# Substitutions in a nanobody modelled against a Rhizobium radiobacter DUF6894 domain-containing protein

Target sequence: MPRYYFHVRDAEGLSVDFEGAEFACDDQACHEARQAAKEMLAEKILRDELLDSAQFEVVRADGALVARIPLMSVMRFRIAITQRFDDRD

Starting nanobody (VHH) sequence: QVQLQESGGGLVQAGGSLRLSCAASRSIFHLIYMNWYRQPPGMQRELVATINSVGQTEYADSVKGRFTISRDRARNTVYLQMNSLKPEDTGVYYCNAGYSSPSGLIRLSYWGQGTQVTVSS

The target site combines a helical surface (Glu32, Ala36, Glu39, Met40, Glu43, Lys44, Arg47) with neighboring strands and loops (Phe6 to Phe23). In the starting design, the binder's CDR3 reaches target Glu32, Ala36 and Glu39, CDR2 meets Glu43, and CDR1 extends from Asp10 to Lys44. Nanobody numbering is sequential along the chain. All structures are computed, and every binding outcome is a prediction drawn from them rather than a measurement.

## Round 1: I106Y

I106Y is predicted to be strongly unfavorable for binding. Binder Ile106, in CDR3, packs against target Phe6 and Glu32, whereas the tyrosine variant finds no reliable binding position. The larger, rigid ring probably does not fit between this strand and helix. Ile106 stays.

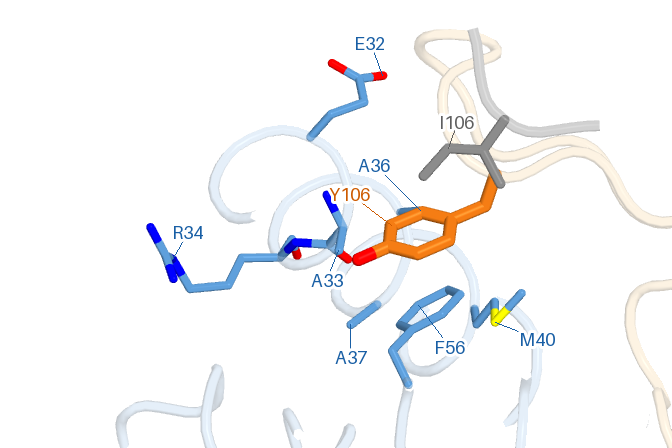
I106Y overlaid on the earlier design's pose near target Glu32, Ala36 and Phe56, with the old side chain gray, the new one orange and target residues blue. In every panel, a dashed line is a polar contact in that particular model; the text goes by what most predictions agree on, which may be fewer bonds.

## Round 2: F29L/S101A/L108Y

With F29L/S101A/L108Y, the binder is expected to bind far more weakly than the best design so far. Originally, CDR1 Phe29 rests on target Lys44, Ala54 and Leu71, while CDR3 Ser101 grazes the helix and Leu108 lies against target Asp17. The variant has no dependable pose, leaving the responsible substitution unidentified. None is kept.

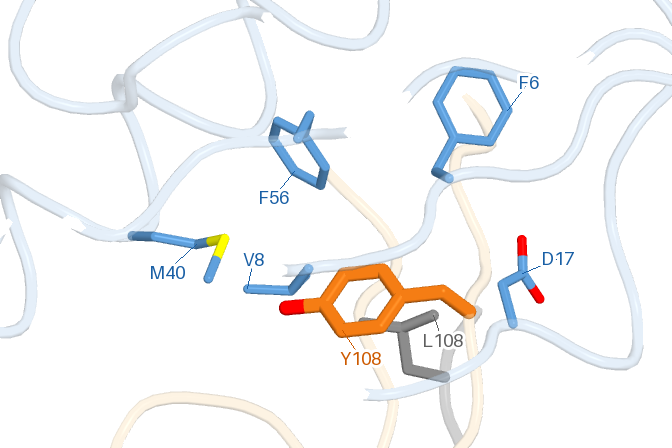
L108Y with target Phe6, Val8, Asp17, Met40 and Phe56.

## Round 3: V54I/L105A/L108V

The V54I/L105A/L108V variant is predicted to bind about as well as the best design so far. In CDR2, Ile54 reaches target Leu46, where valine had no stable contact. In CDR3, the smaller Ala105 still meets target Phe23 and Glu32, and Val108 still meets Asp17. Binder Tyr99 trades target Ala36 and Glu39 for Val8 and the Phe6 backbone. Gains and losses may cancel, and the starting design stands.

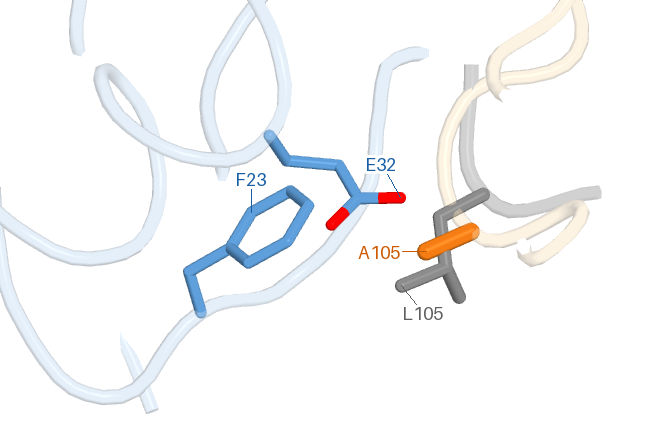
L105A beside target Phe23 and Glu32.

## Round 4: F29I/Y99K/S103Q

F29I/Y99K/S103Q is computed to be highly unfavorable for binding. Besides replacing the binder's Phe29 ring, it removes CDR3 Tyr99, which covers target Ala36, Glu39 and Met40, and Ser103, which hydrogen-bonds to target Glu32. No convincing complex forms. Lost aromatic packing is a plausible but unisolated cause, and the set is dropped.

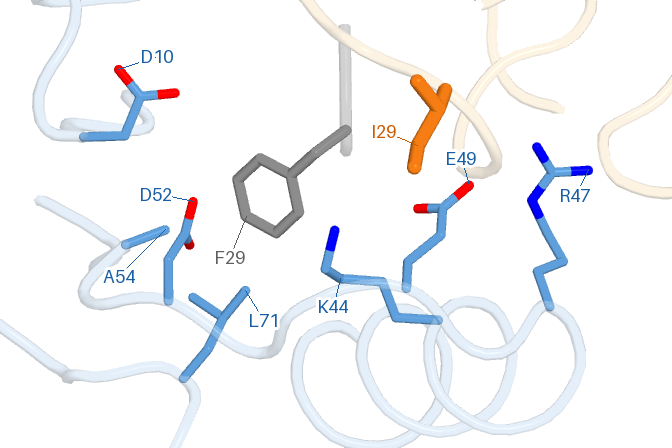
F29I overlaid on the earlier design's pose near target Lys44, Ala54 and Leu71.

## Round 5: S53R/Y99K/P102A

Carrying S53R/Y99K/P102A, the binder is predicted to bind much more weakly than the best design so far. CDR2 Ser53 had hydrogen-bonded to target Glu43, and CDR3 Pro102 had leaned on target Glu39. Despite positive charges added near these glutamates, the model cannot place the binder reliably. Y99K, shared with round 4, is a suspect, and nothing carries forward.

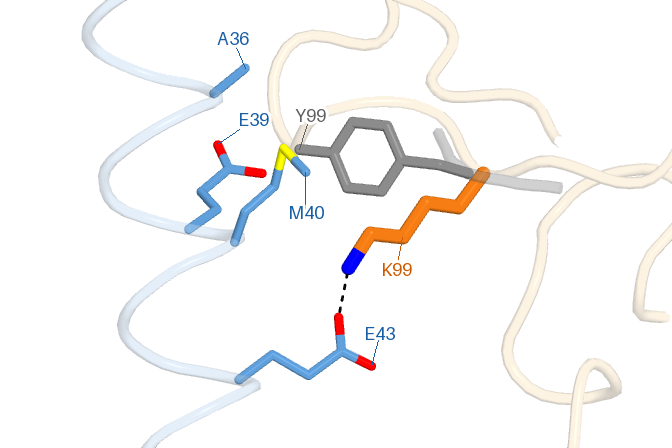
Y99K with target Ala36, Glu39, Met40 and Glu43.

## Round 6: L105F/R107H/L108R

The L105F/R107H/L108R variant is modelled as a far weaker binder than the best design so far. In the original CDR3, Leu105 contacts target Phe23 and Glu32, Arg107 brushes Asp17 and Glu19, and Leu108 contacts Asp17. The variant lacks a settled pose and is discarded. Since smaller residues at binder positions 105 and 108 were tolerated, added bulk may contribute.

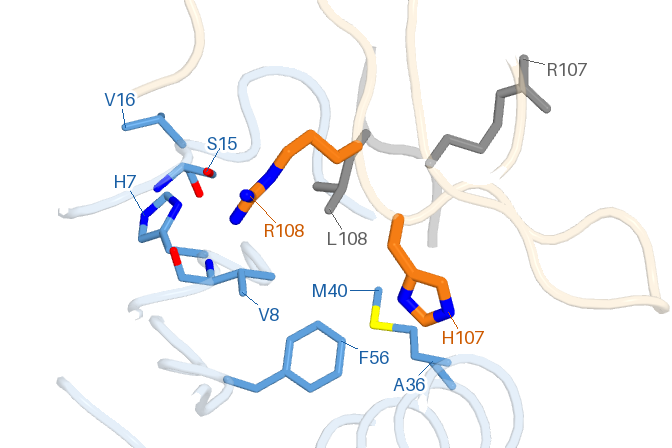
L108R and R107H overlaid on the earlier design's pose near target Val8, Ser15 and Val16.

## Round 7: I28L/S101A/S109G

I28L/S101A/S109G is predicted to be very unfavorable for binding. Binder Ile28 (CDR1) and Ser109 (CDR3) have no lasting target contacts, and Ser101 only skims target Glu32 and Ala36, yet the variant cannot be positioned with confidence. The contacts do not explain this, though glycine could loosen CDR3. The starting design remains.

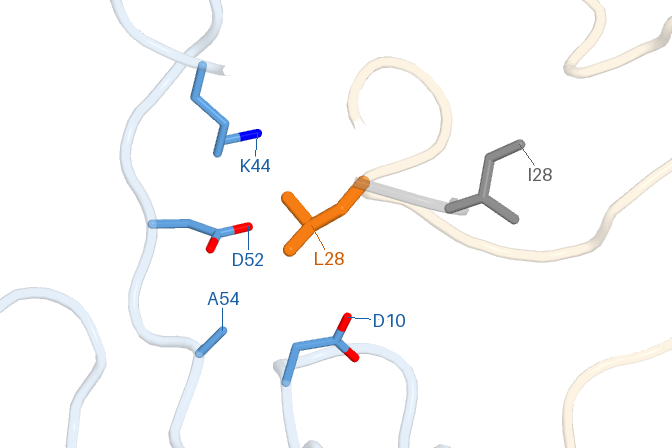
I28L overlaid on the earlier design's pose near target Asp10, Lys44, Asp52 and Ala54.

## Round 8: F29V/M34Q/Y99F

With F29V/M34Q/Y99F, the binder is expected to bind more strongly than the best design so far. Binder position 29 gives up packing on target Lys44, Ala54 and Leu71 and instead hydrogen-bonds through its backbone to Arg47. Phe99 still covers target Ala36, Glu39 and Met40 without the tyrosine's hydrogen bond to Glu39, suggesting that the ring matters more than the hydroxyl. CDR1 position 34 makes no steady contact either way.

Binder Ser101 also settles on target Ala36, while framework Arg73 stops packing on Arg47. No single substitution can be credited, and all three carry forward.

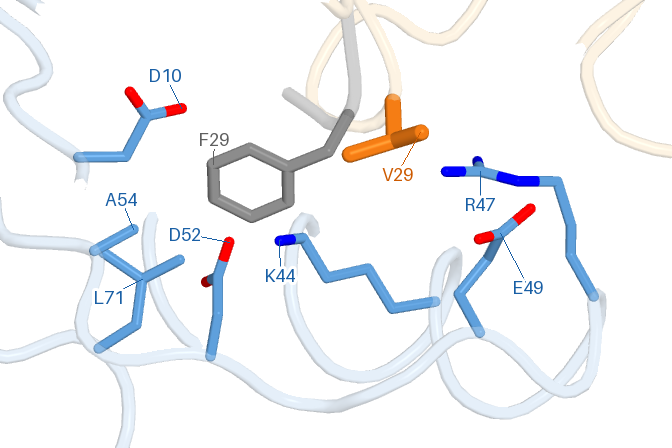
F29V with target Lys44, Arg47, Glu49, Ala54 and Leu71.

## Round 9: S53I/F99Y/S103N

The S53I/F99Y/S103N variant is predicted to be a much weaker binder than the best design so far. Binder Ile53 packs on target Glu43 and Arg47 but cannot supply serine's hydrogen bond to Glu43. Tyr99 regains the bond to target Glu39, and Asn103 preserves the one to Glu32. Binder Val29 loses its bond to target Arg47. A nonpolar side chain between charged residues may be costly, and the set is not adopted.

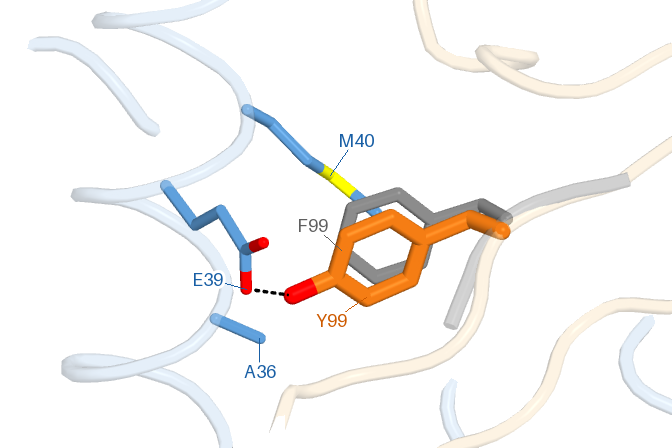
F99Y against target Ala36, Glu39 and Met40.

## Round 10: F99R

F99R is computed to be strongly unfavorable for binding. Binder Phe99 lies over target Ala36, Glu39 and Met40, and arginine alone is enough to leave the complex without a credible pose. This largely nonpolar patch appears to need a ring more than a partner for Glu39, consistent with both lysine variants. Phe99 stays.

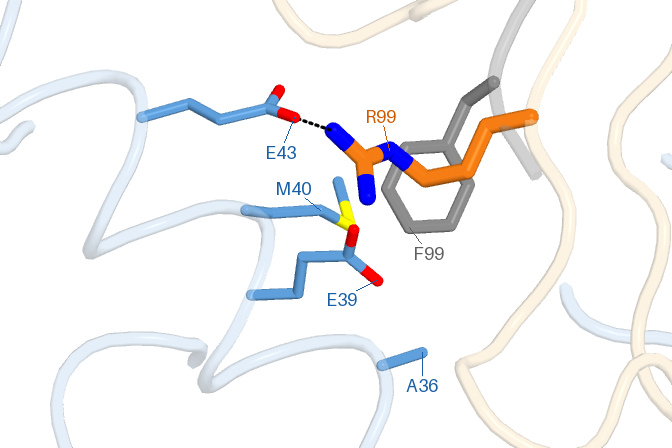
F99R near target Ala36, Glu39, Met40 and Glu43.

## Round 11: L31M/F99V/S103I

Given L31M/F99V/S103I, the binder is predicted to bind far more weakly than the best design so far. CDR1 Leu31 had only grazed target Arg47. Valine offers less surface than Phe99 for target Ala36 and Met40, and isoleucine cannot reproduce Ser103's hydrogen bond to target Glu32. Either loss might explain why no reliable complex emerges. None is retained.

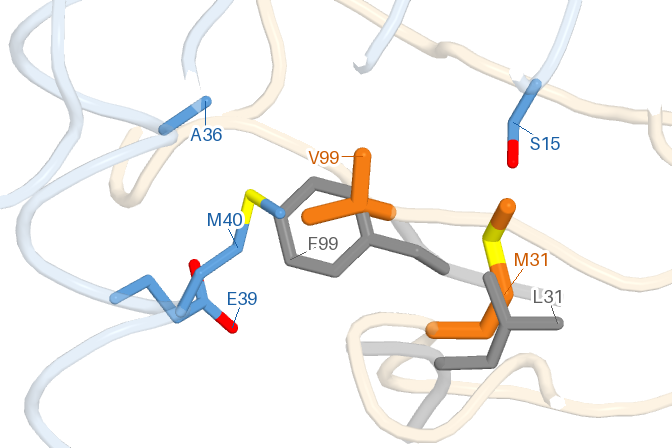
F99V and L31M with target Ser15, Ala36, Glu39 and Met40.

## Round 12: P102R

The P102R variant is modelled as a stronger binder than the best design so far. Binder Arg102 keeps proline's packing on target Glu39 and adds a backbone hydrogen bond to it. Proline lacks an amide hydrogen, so freeing this donor may explain the gain. Positive charge may also suit the acidic surface, although no salt bridge appears.

Elsewhere, binder Val29 gains packing on target Glu49, Arg73 returns to Arg47, and Ser101 leaves Ala36. P102R carries forward.

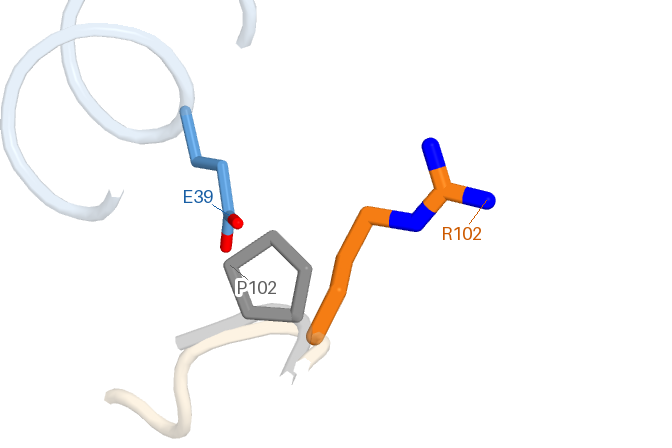
P102R beside target Glu39.

## Round 13: S53D

S53D is predicted to be unfavorable for binding. Binder Asp53 forms a salt bridge with target Arg47, but replaces serine's hydrogen bond to Glu43 with a close approach of like charges. CDR1 also loses its links to target Glu12, Arg47 and Glu49. These costs seem to outweigh the salt bridge, so Ser53 stays.

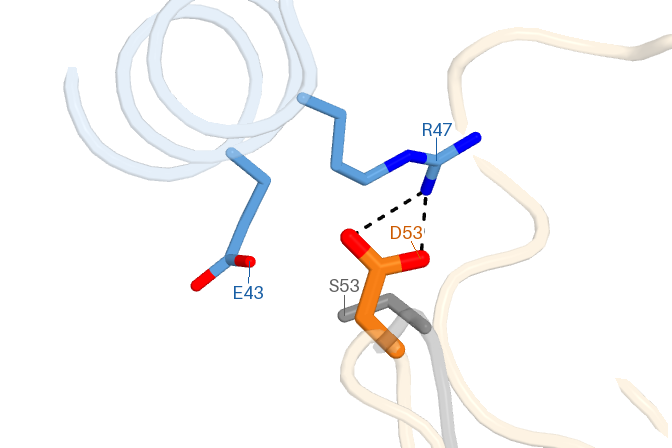
S53D with target Glu43 and Arg47.

## Round 14: V29F/F99Y/I106V

With V29F/F99Y/I106V, the binder is expected to bind more weakly than the best design so far. Binder Phe29 leaves target Arg47 and Glu49 for Met40, Lys44, Ala54 and Leu71, and Tyr99 again hydrogen-bonds to Glu39. Val106 keeps target Phe6 and Glu32 while exchanging Ala33 for Ala36 and Phe56. Although the added contacts do not explain the decline, it agrees with round 8, where the opposite changes at 29 and 99 accompanied a gain. The variant is set aside.

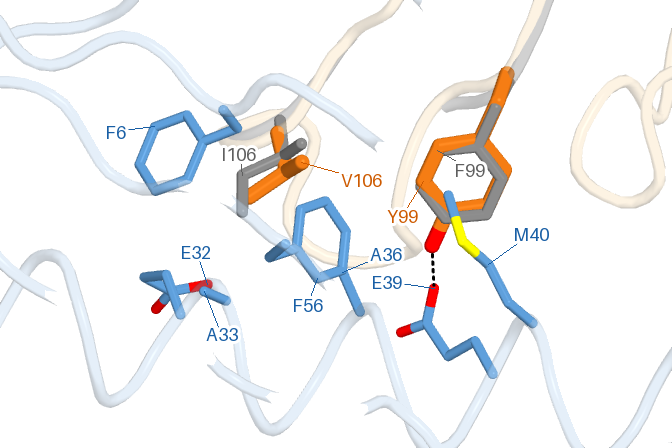
I106V and F99Y with target Phe6, Glu32, Ala36, Glu39 and Met40.

## Round 15: R107N/S109D/Y110W

The R107N/S109D/Y110W variant is predicted to be a far weaker binder than the best design so far. In CDR3, Asn107 loses the salt bridge that arginine now makes with target Glu19, and Asp109 puts negative charge near that same glutamate. Trp110 preserves the hydrogen bond to the target Val16 backbone but shifts from Phe18 to Ser15. Binder Val29 also loses its contacts. Charge mismatch is a likely contributor, and the set is dropped.

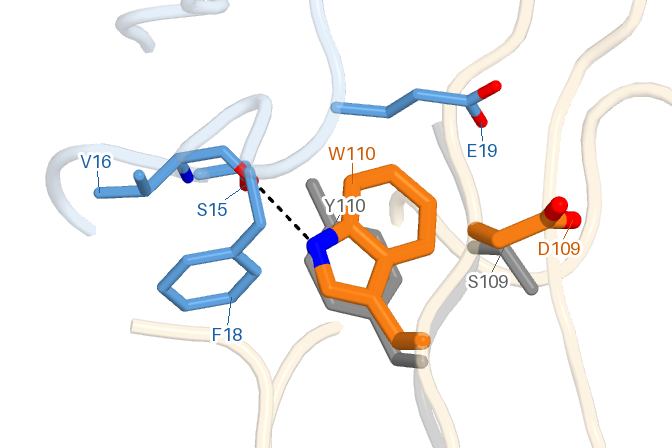
Y110W and S109D with target Ser15, Val16, Phe18 and Glu19.

## Round 16: R26F/V29E/I106K

R26F/V29E/I106K is computed to be highly unfavorable for binding. It removes the salt bridge from CDR1 Arg26 to target Asp10, makes acidic a position that packs on target Glu49, and charges one that packs on target Phe6 and Ala33. Any of these could account for the absence of a trustworthy pose. None is kept.

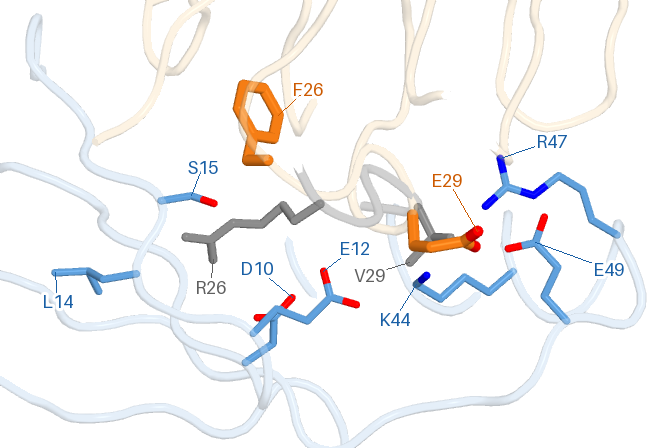
V29E and R26F with target Asp10, Glu12, Arg47 and Glu49.

## Round 17: V29L

With V29L, the binder is predicted to bind about as strongly as the best design so far. Like valine, binder Leu29 packs on target Glu49 and bonds to Arg47 through its backbone, which may explain the tolerance. A new salt bridge from binder Arg73 to target Glu49 brings no evident benefit, and Val29 stays.

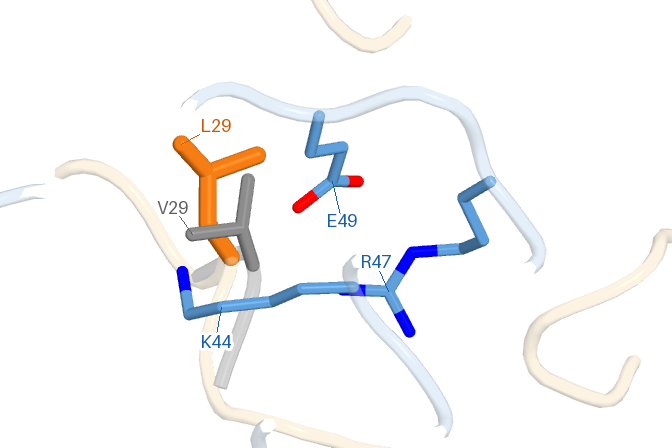
V29L near target Lys44, Arg47 and Glu49.

## The best design and what the target favors

The best design overall, from round 12, carries F29V/M34Q/Y99F/P102R. It is predicted to bind better than the start, with moderate confidence in the modelled interface.

Final sequence: QVQLQESGGGLVQAGGSLRLSCAASRSIVHLIYQNWYRQPPGMQRELVATINSVGQTEYADSVKGRFTISRDRARNTVYLQMNSLKPEDTGVYYCNAGFSSRSGLIRLSYWGQGTQVTVSS

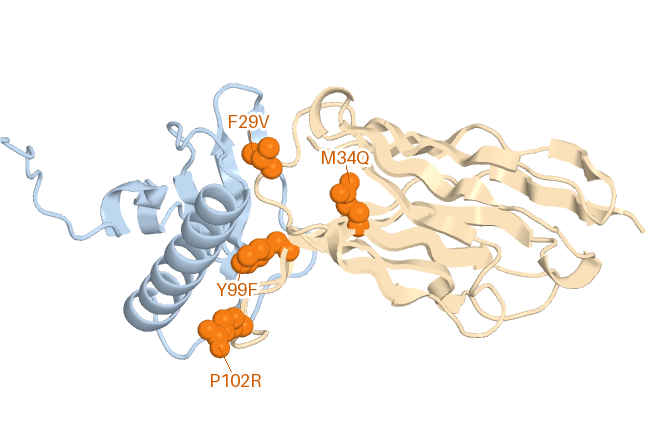
The whole final complex, with the target pale blue, the binder pale orange and side chains that differ from the start as orange spheres.

The predictions favor a CDR3 with an aromatic ring at 99 over target Ala36 and Met40, and a compact aliphatic residue at 106 against target Phe6. Arginine is preferred to proline at 102, beside target Glu39. In CDR1, valine or leucine suits position 29 near target Arg47 and Glu49.

Around this core, the best model pairs binder Ser53 and Ser103 with target Glu43 and Glu32, Arg26 and Arg107 with target Asp10 and Glu19, and Tyr110 with the target Val16 backbone. Of these, only Ser53 is tested alone.

The predictions most clearly disfavor arginine at binder position 99, tyrosine at 106 and aspartate at 53. Grouped substitutions also caution against lysine or valine at 99, bulk at 105 and 108, and negative charge near target Glu19.